The binder, a nanobody, covered a helical surface where acidic and basic side chains lay among a few nonpolar ones. That surface belonged to the thiamin/hydroxymethyl pyrimidine-binding YkoF putative domain-containing protein of Brockia lithotrophica, and the sequence used may be one domain of it. All structures and effects on binding described here were computed, and none was measured in a laboratory.

Target sequence: MEISAQLQLYPLAEEDYGTVIWKAIDRLRAYEDRGLRVEVGPMSTLIAGEADLVWRAVRELFTFAAEGRRIVLVATMSNVCPKRA

Starting binder sequence: QVQLVESGGGLVQAGGSLRLSCAASGFTSDRIIVYWYRQAPGKEREWVAAITLRKGSTRYADSVKGRFTISRDNAKNTVYLQMNSLKPEDTAVYYCNVVEFPDDEPAKDYWGQGTQVTVSA

Predicted complex (target, then binder):
């Protein structure tokens, strides 16, 4: 089953937000070879792929981002995969 | 089983250059991202540069752009950080951080022991 997640990550520590965001995106892109679609937008990142892969990517993103810092992750999950803009 | 060895640190005058190496072995996947971090005394660990081993894509912190270059030699399983135009502010212990993305397991982080870089005025 193919699903999608629209992700917004909010590190609550103020230092170097861009570095945290880019490292998070790196972890998502590491799954592209397994069929994860990763589309980085100005305000959020869309991922889409096989359900188990998408859920694994979301869990690993949260675990990475939460280590040593306070974060909020907003994830919108759907079984309808948006077309590329 | 995974082993990371950093080398190439030392003492250098401002404006000088050093090349750090991160030799890595024991990985079971080529889905690997290598990061360089640094930590100055009394400061938090700071990201410096990144490279993906499969595609060779690179990224740099703003504080080092144009001065540092990360590269790889896949035949030797080694990642390099070429540091040029060094400043006293670059003084820190530099760490290699390797992240492996196995097929059936969560991503795994590995850290080296660090190598000291000291830049004198």
């Amino acid at each position: 089953m193919e699903i999608s997640a629209q992700l917004q990550l909010y590190p609550l520590a103020e230092e170097d937000y861009g570095t945290v965001i880019w490292k998070a995106i790196d972890r998502l892109r590491a799954y592209e070879d397994r069929g994860l679609r990763v589309e980085v937008g100005p305000m959020s990142t869309l991922i889409a792929g096989e359900a188990d892969l998408v859920w694994r990517a979301v869990r690993e993103l949260f675990t990475f981002a939460a280590e040593g810092r306070r974060i909020v992750l907003v994830a919108t999950m759907s079984n309808v995969c948006p077309k590329r803009a | 089983q995974v082993q990371l060895v950093e080398s190439g640190g030392g003492l250098v005058q401002a404006g000088g250059s050093l090349r750090l190496s991160c030799a890595a072995s024991g990985f079971t996947s080529d889905r690997i991202i290598v990061y360089w971090y640094r930590q100055a005394p009394g400061k938090e660990r700071e990201w410096v540069a990144a490279i993906t081993l499969r595609k060779g894509s690179t990224r740099y912190a703003d504080s080092v752009k144009g001065r540092f270059t990360i590269s790889r030699d896949n035949a030797k399983n080694t990642v390099y950080l070429q540091m040029n135009s060094l400043k006293p502010e670059d003084t820190a212990v530099y760490y290699c951080n390797v992240v492996e993305f196995p097929d059936d397991e969560p991503a795994k982080d590995y850290w080296g022991q660090g190598t000291q870089v000291t830049v004198s005025a």

Residues were numbered sequentially along each chain, without an antibody numbering scheme. On the target, the site comprised W22, K23, D26, R27, the stretch from R29 to R34, R56 and E60. Every substitution was in the binder, and each mutant was built from and compared with the parent sequence, meaning the best design up to that point.

Y35H, in CDR1, was predicted to render the binder less potent than the parent sequence. Neither the starting design nor this mutant could be placed reliably on the target, so no contact explained the difference. The substitution was dropped.

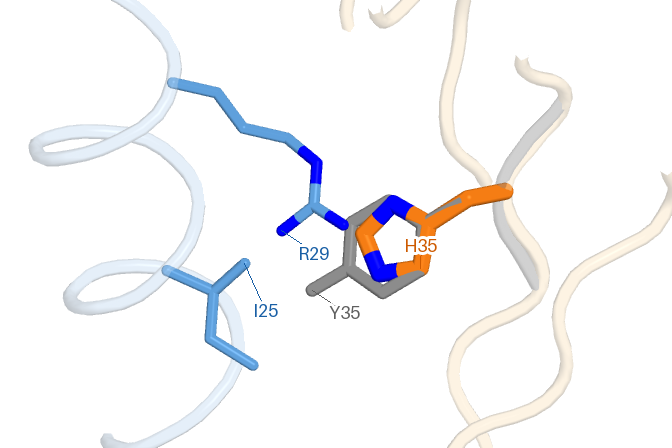
Y35H near target I25 and R29, with the old binder laid onto the new pose and, as in all close-ups, the old side chain gray, the new one orange and target residues blue. Here and below, any dashes link polar atoms that lie close in one sampled model; some don't hold up in repeat predictions, and the text doesn't count them.

The R31P mutant, also in CDR1, was set against the parent sequence, and its predicted binding was superior. The binder now took up a defined position, with the proline resting against target A30, Y31 and R34. Proline restricts the backbone and carries no charge, so it may have steadied the loop while removing a positive side chain from beside target R34. R31P was carried forward.

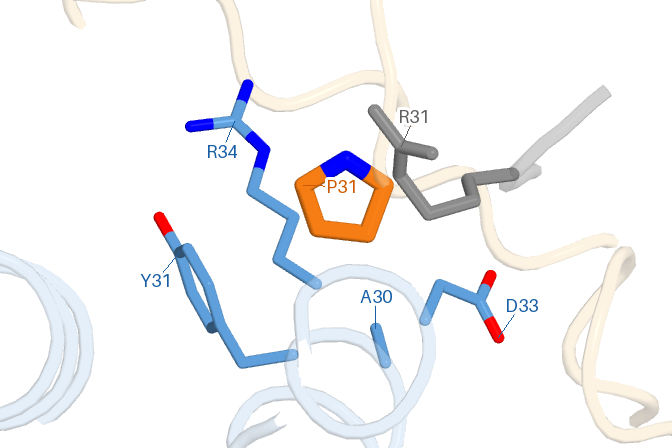
R31P with target A30, Y31, D33 and R34.

Predicted binding after F101M and D104Y, both in CDR3, was much weaker. Binder F101 had lain against target R27, A30 and E60, whereas D104 had made no consistent contact. The mutant had no dependable placement. Trading a rigid ring for a flexible chain may have loosened the fit, but the added tyrosine could also have been responsible. Neither was kept.

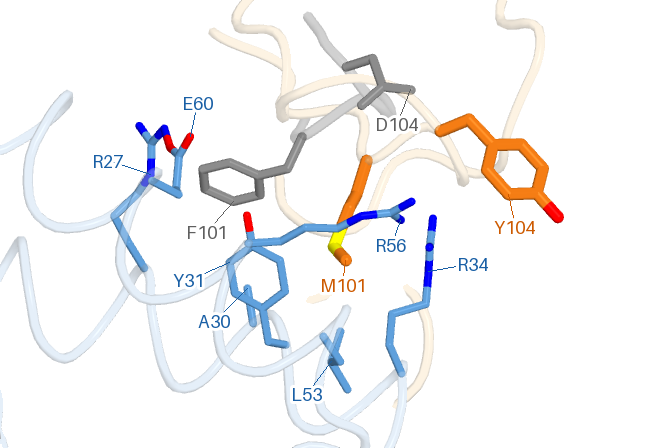
F101M and D104Y with target R27, A30, Y31, R34, R56 and E60.

For T52K, in CDR2, the predicted direction of binding was downward. The threonine had sat against target R29 and A30, and with lysine the binding position became uncertain. A long, positively charged side chain probably suited this spot beside an arginine poorly. Threonine was retained.

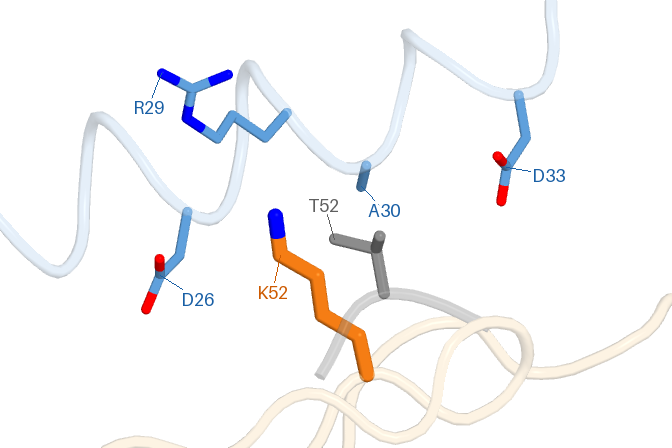
T52K with target D26, R29, A30 and D33.

With D30E in CDR1 and D103Q in CDR3 introduced, the predicted affinity fell sharply. Binder D30 had formed a salt bridge and a backbone hydrogen bond with target R34, while D103 had paired with the charges of target R34 and R56. The mutant could not be positioned with any certainty. Lengthening one acid and neutralizing the other may have upset this charged cluster, and both substitutions were discarded.

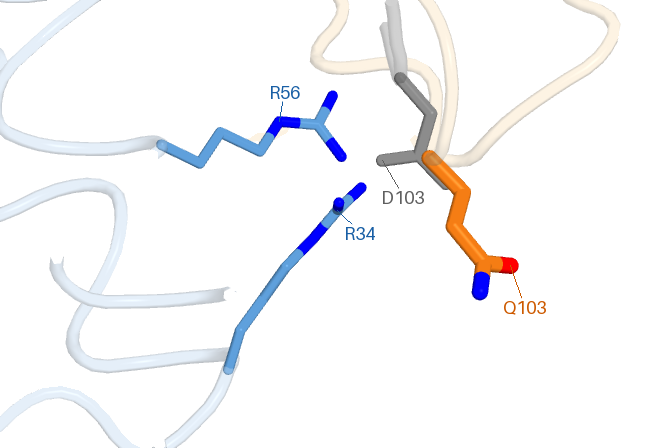
D103Q with target R34 and R56.

Together, D30K and F101Y were expected to make the binder far less potent than the parent sequence. Lysine reversed the charge that had paired with target R34, and tyrosine added a hydroxyl to the ring lying against target R27, A30 and E60. No convincing complex emerged. Repulsion and crowding were both plausible causes, and the parent sequence stood.

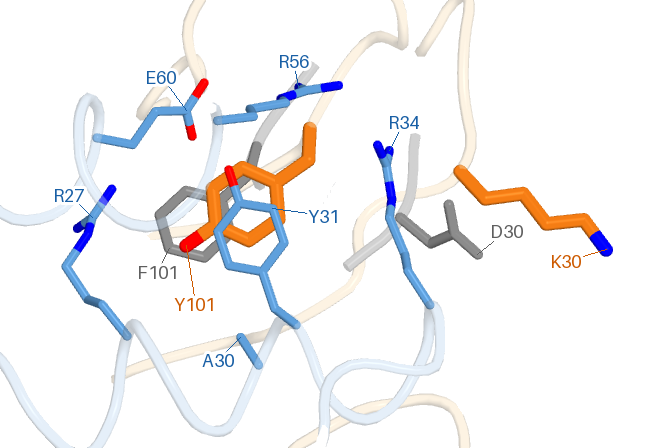
D30K and F101Y with target R27, A30, Y31, R34, R56 and E60.

The mutant carrying S57R in CDR2 and D109E in CDR3 was set against the parent sequence, and its computed binding was far superior. The serine had only grazed target R29 and E32. The longer arginine formed a salt bridge with E32 and lay along R29, despite their like charges. Binder position 109 made no consistent contact before or after.

Elsewhere, binder S29 gained a backbone hydrogen bond to target R34, binder R54 and K55 lost theirs to target D33, and binder T52 left target A30. The new salt bridge was an attractive explanation, although S57R was never tried alone. Both substitutions were carried forward.

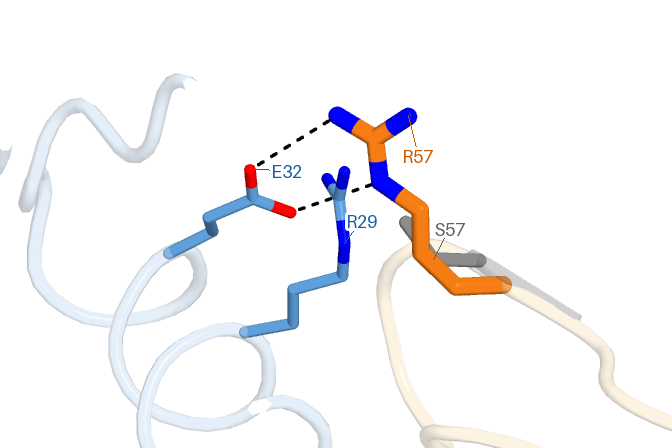
S57R with target R29 and E32.

Predicted binding after F101E was weaker. The phenylalanine had covered target R27, A30, Y31 and E60, and the glutamate gave up that packing for a salt bridge with target R34. Binder S29 and D30 lost their bonds to that arginine, P31 left target A30, and R54 came close to the like charge of target R34. Binder I32 and Y35 picked up packing against target A30 and K23, respectively, but the rearrangement apparently did not make up for the lost nonpolar contact. F101E was rejected.

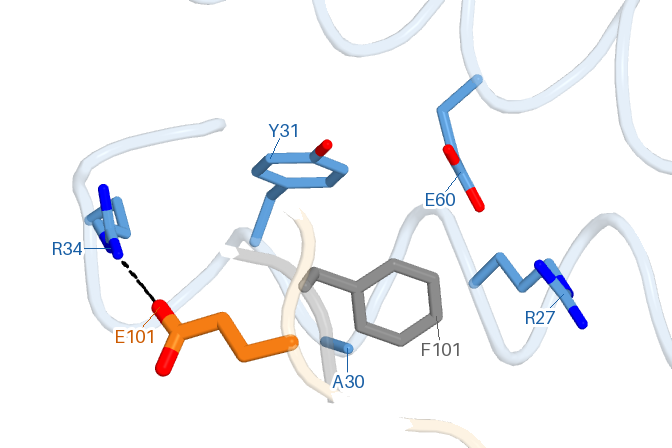
F101E with target R27, A30, Y31, R34 and E60.

For T52I and K55T, both in CDR2, predicted binding moved upward. Where threonine at 52 had touched only target R29, isoleucine reached D26, R29 and A30. At 55, the lysine had rested on target E32, and the threonine just brushed E32 and D33. Isoleucine keeps the branching of threonine but is larger and nonpolar, so it may have filled the space against the helix better, though the two effects were not separated. Both joined the parent sequence.

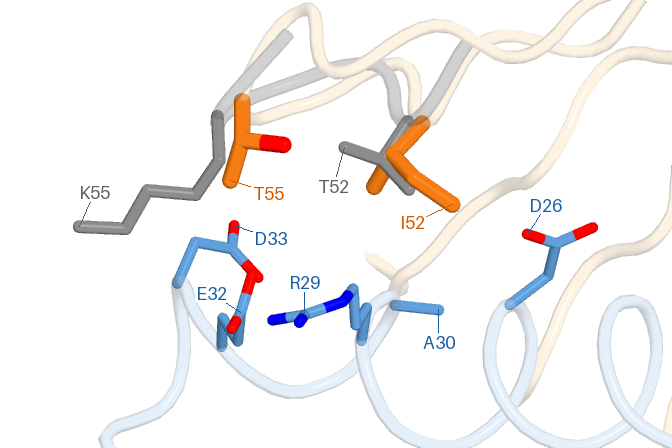
T52I and K55T with target D26, R29, A30, E32 and D33.

With P31S in CDR1 and A107I in CDR3 introduced, the modelled affinity dropped steeply. Serine exchanged the proline's packing against target A30, Y31 and R34 for hydrogen bonds to D33 and R34. Isoleucine leaned on target E60, which the alanine had only skimmed along with R27. CDR3 gained backbone hydrogen bonds to target R34 and R56, but binder S29 and D30 lost their bonds to R34, and I52 left target D26. The new hydrogen bonds seemed a poor trade for the earlier fit, and neither substitution was kept.

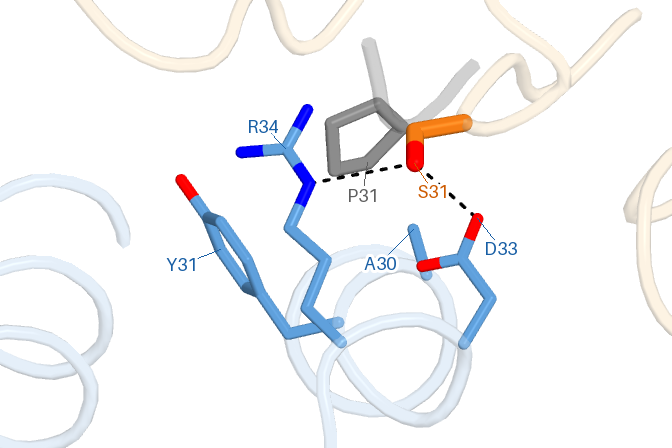
P31S with target A30, Y31, D33 and R34.

P31G in CDR1 and R59V in CDR2 were predicted to leave the binder much less potent than the parent sequence. Glycine removed the ring that had met target A30, Y31 and R34, and probably made the loop more mobile. Valine could not reproduce the salt bridge from binder R59 to target D26 and had less reach toward target W22. The mutant lacked a reliable position and was set aside.

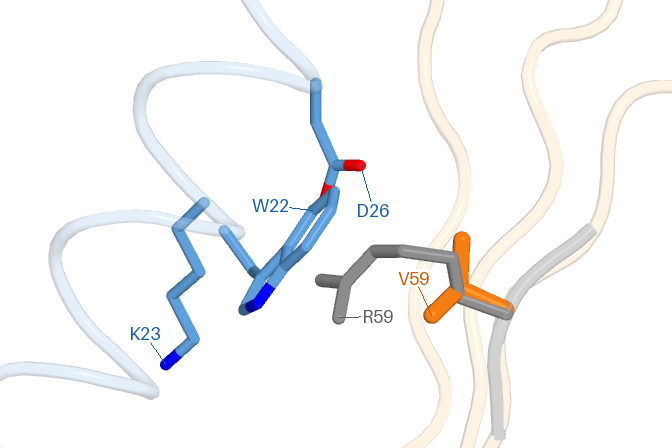
R59V with target W22, K23 and D26, the mutant laid onto the earlier design's pose.

The mutant with I52M and R59I was compared with the parent sequence, and its predicted binding was far inferior. Methionine replaced the branched side chain fitted against target D26, R29 and A30, while isoleucine removed the charge that had paired with target D26. How the mutant sat on the target was unclear, and either change could have been the cause. Both were dropped.

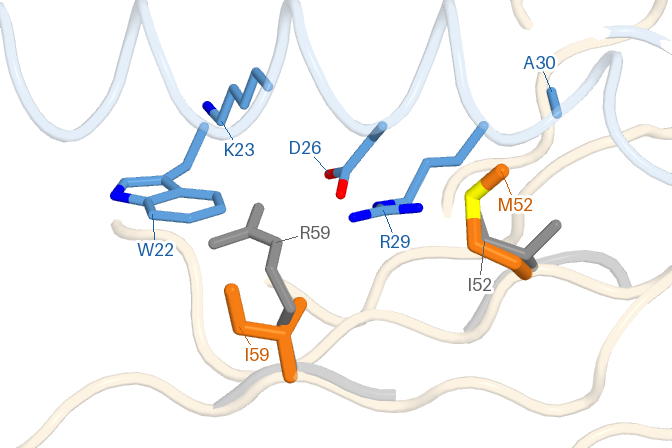
I52M and R59I with target W22, K23, D26, R29 and A30, the mutant laid onto the earlier design's pose.

Computed binding after Y35S and I52V was much weaker. Binder Y35 had lain against target D26 and hydrogen-bonded to it, and I52 had touched D26, R29 and A30. Both replacements were smaller and may have left gaps around the aspartate, although no trustworthy complex was available to confirm this. The parent sequence was unchanged.

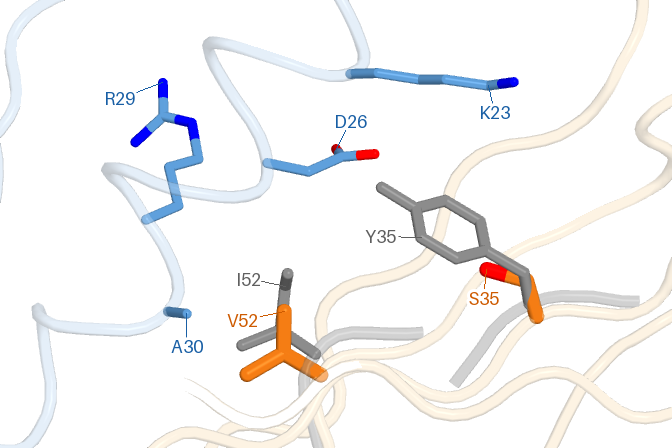
Y35S and I52V with target K23, D26, R29 and A30, the mutant laid onto the earlier design's pose.

For Y35H combined with F101M, the predicted direction was steeply downward. The pair replaced the tyrosine bonded to target D26 and the phenylalanine lying against target R27, A30 and E60, and the binder no longer settled into a clear position. Histidine may have been too short to stand in for tyrosine, but the share due to methionine was unknown. Neither was retained.

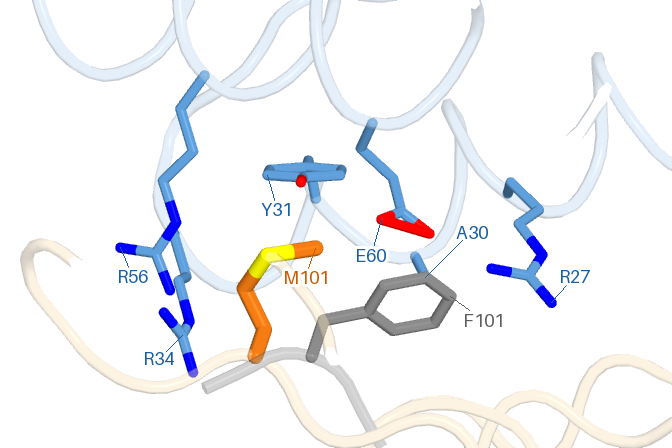
F101M with target R27, A30, Y31, R34, R56 and E60.

With T55H in CDR2 and P106T in CDR3 introduced, the predicted affinity fell a long way. Histidine rested on target E32, which the threonine had only brushed along with D33, and binder position 106 had no lasting contact in either form. Binder Y35 and framework W47 now met target W22, and D103 met target R34. However, Y35 lost its hydrogen bond to target D26, S29 lost its bond to target R34, and P31 left target Y31. A bulkier residue at 55 or a looser CDR3 may have shifted the whole binder. The mutant was discarded.

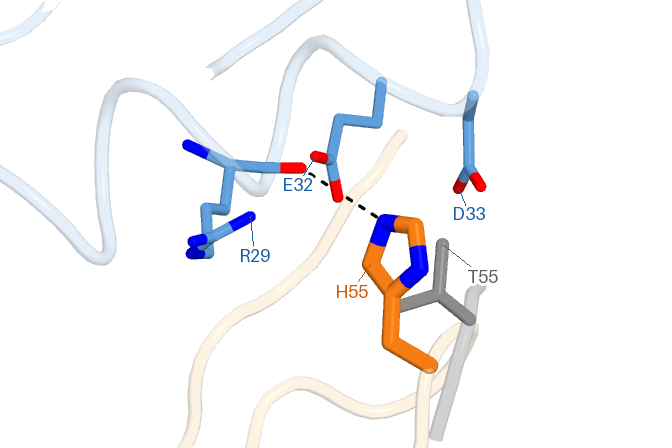
T55H with target R29, E32 and D33.

F101L and D103E, both in CDR3, were predicted to make the binder more potent than the parent sequence. Leucine kept the phenylalanine's contacts with target R27 and E60, exchanged A30 for Y31, and added a backbone hydrogen bond to target R56. Glutamate still lay against target R56 but lacked the aspartate's salt bridge, and binder D30 lost its salt bridge to target R34. A compact nonpolar residue at 101 may have seated the loop better, though the contacts did not fully explain the gain or apportion it. Both were carried forward.

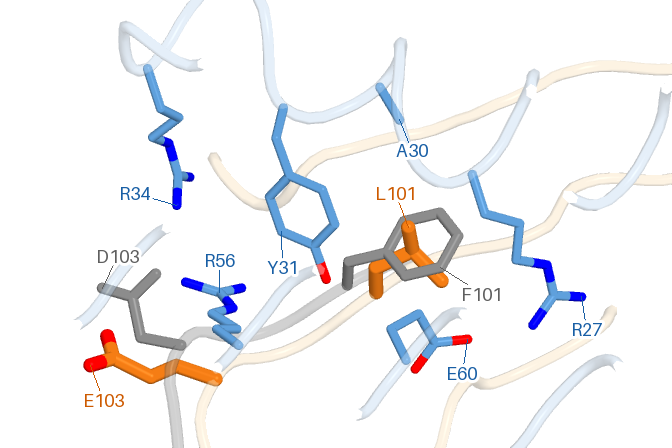
F101L and D103E with target R27, A30, Y31, R34, R56 and E60.

The R59W mutant was set against the parent sequence, and its modelled binding was far inferior. The arginine had lain against target W22 while forming a salt bridge with target D26, and with tryptophan the binder could not be placed reliably. This lone substitution suggested that a large flat side chain was not enough, and that the charge or flexible reach of arginine mattered. R59 was retained.

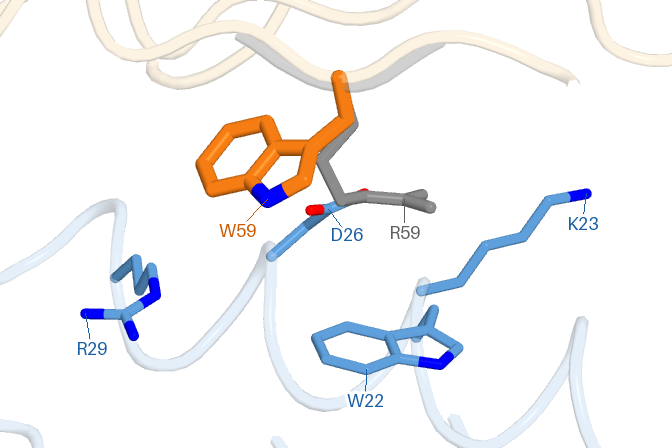
R59W with target W22, K23, D26 and R29, the mutant laid onto the earlier design's pose.

Predicted binding after Y35H and R54S, the latter in CDR2, was much weaker. Histidine made no consistent contact where tyrosine had bonded to target D26. Serine kept the arginine's contact with target D33 and added a hydrogen bond, while binder T55 lost touch with D33. Losing the tyrosine's contacts was a likely cause, but removing a positive charge beside D33 could also have contributed. Neither substitution was adopted.

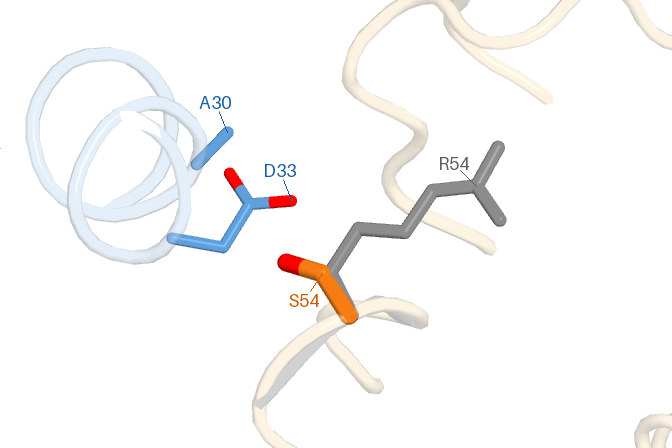
R54S with target A30 and D33.

For R57E and A107V, predicted binding went sharply downward. Binder R57 had lain along target R29 and formed a salt bridge with target E32, whereas A107 had only skimmed target R27 and E60. The mutant had no well-defined position. Glutamate might have paired with R29, but it would also have faced the like charge of E32, and the bulkier valine may have added to the loss. Both were dropped.

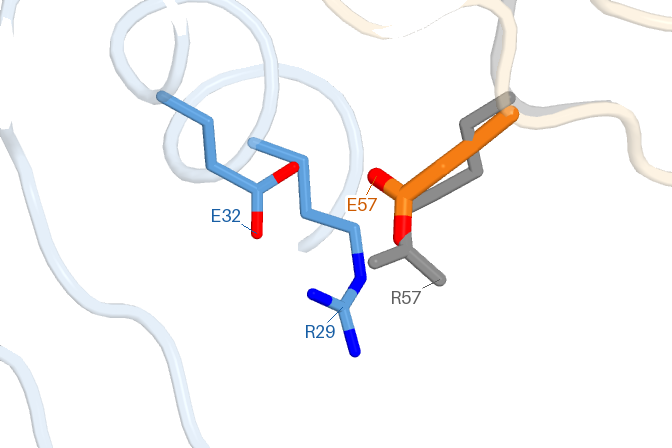
R57E with target R29 and E32, the mutant laid onto the earlier design's pose.

The best design overall carried R31P, T52I, K55T, S57R, F101L, D103E and D109E. It was predicted to bind far better than the starting design, and its interface was modelled with confidence.

Final binder sequence: QVQLVESGGGLVQAGGSLRLSCAASGFTSDPIIVYWYRQAPGKEREWVAAIILRTGRTRYADSVKGRFTISRDNAKNTVYLQMNSLKPEDTAVYYCNVVELPEDEPAKEYWGQGTQVTVSA

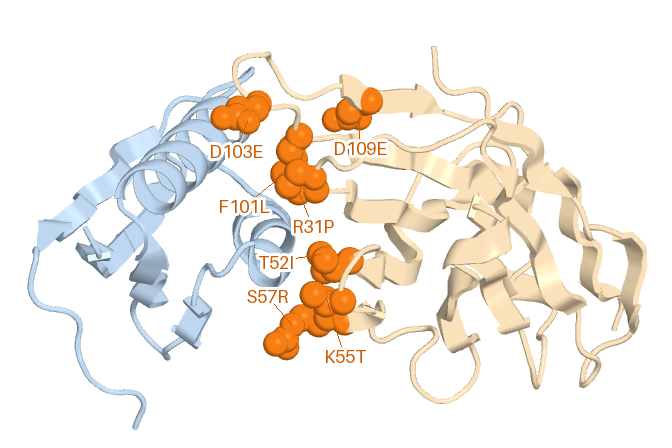
The whole final complex, with the target pale blue, the binder pale orange and the side chains that differ from the start as orange spheres.

The predictions favored a binder that combined close nonpolar packing with well-placed charges. Binder P31, I33 and I52 gathered around target A30, and L101 lay against target R27, Y31 and E60. The preferred side chains were a rigid proline at 31, a branched isoleucine at 52 and a nonpolar residue at 101, with leucine in the best design. Target D26 was met by a tyrosine hydrogen bond from binder 35 and an arginine salt bridge from 59, which also covered target W22. Arginine at 57 paired with target E32. Completing the interface were binder S29 with target R34, framework Y37 with target K23, R54 and T55 with target D33, E103 with target R56, and E109, which had come to form a salt bridge with target R27.

The clearest things to avoid, each predicted to weaken binding on its own, were histidine at 35, lysine at 52, tryptophan at 59 and glutamate at 101. Paired substitutions argued less directly against serine or glycine at 31, a charge reversal at 30 or 57, aliphatic residues at 59 and added bulk at 107. In these models, a new hydrogen bond or salt bridge was generally not worth having when it displaced the packing and bonds around it.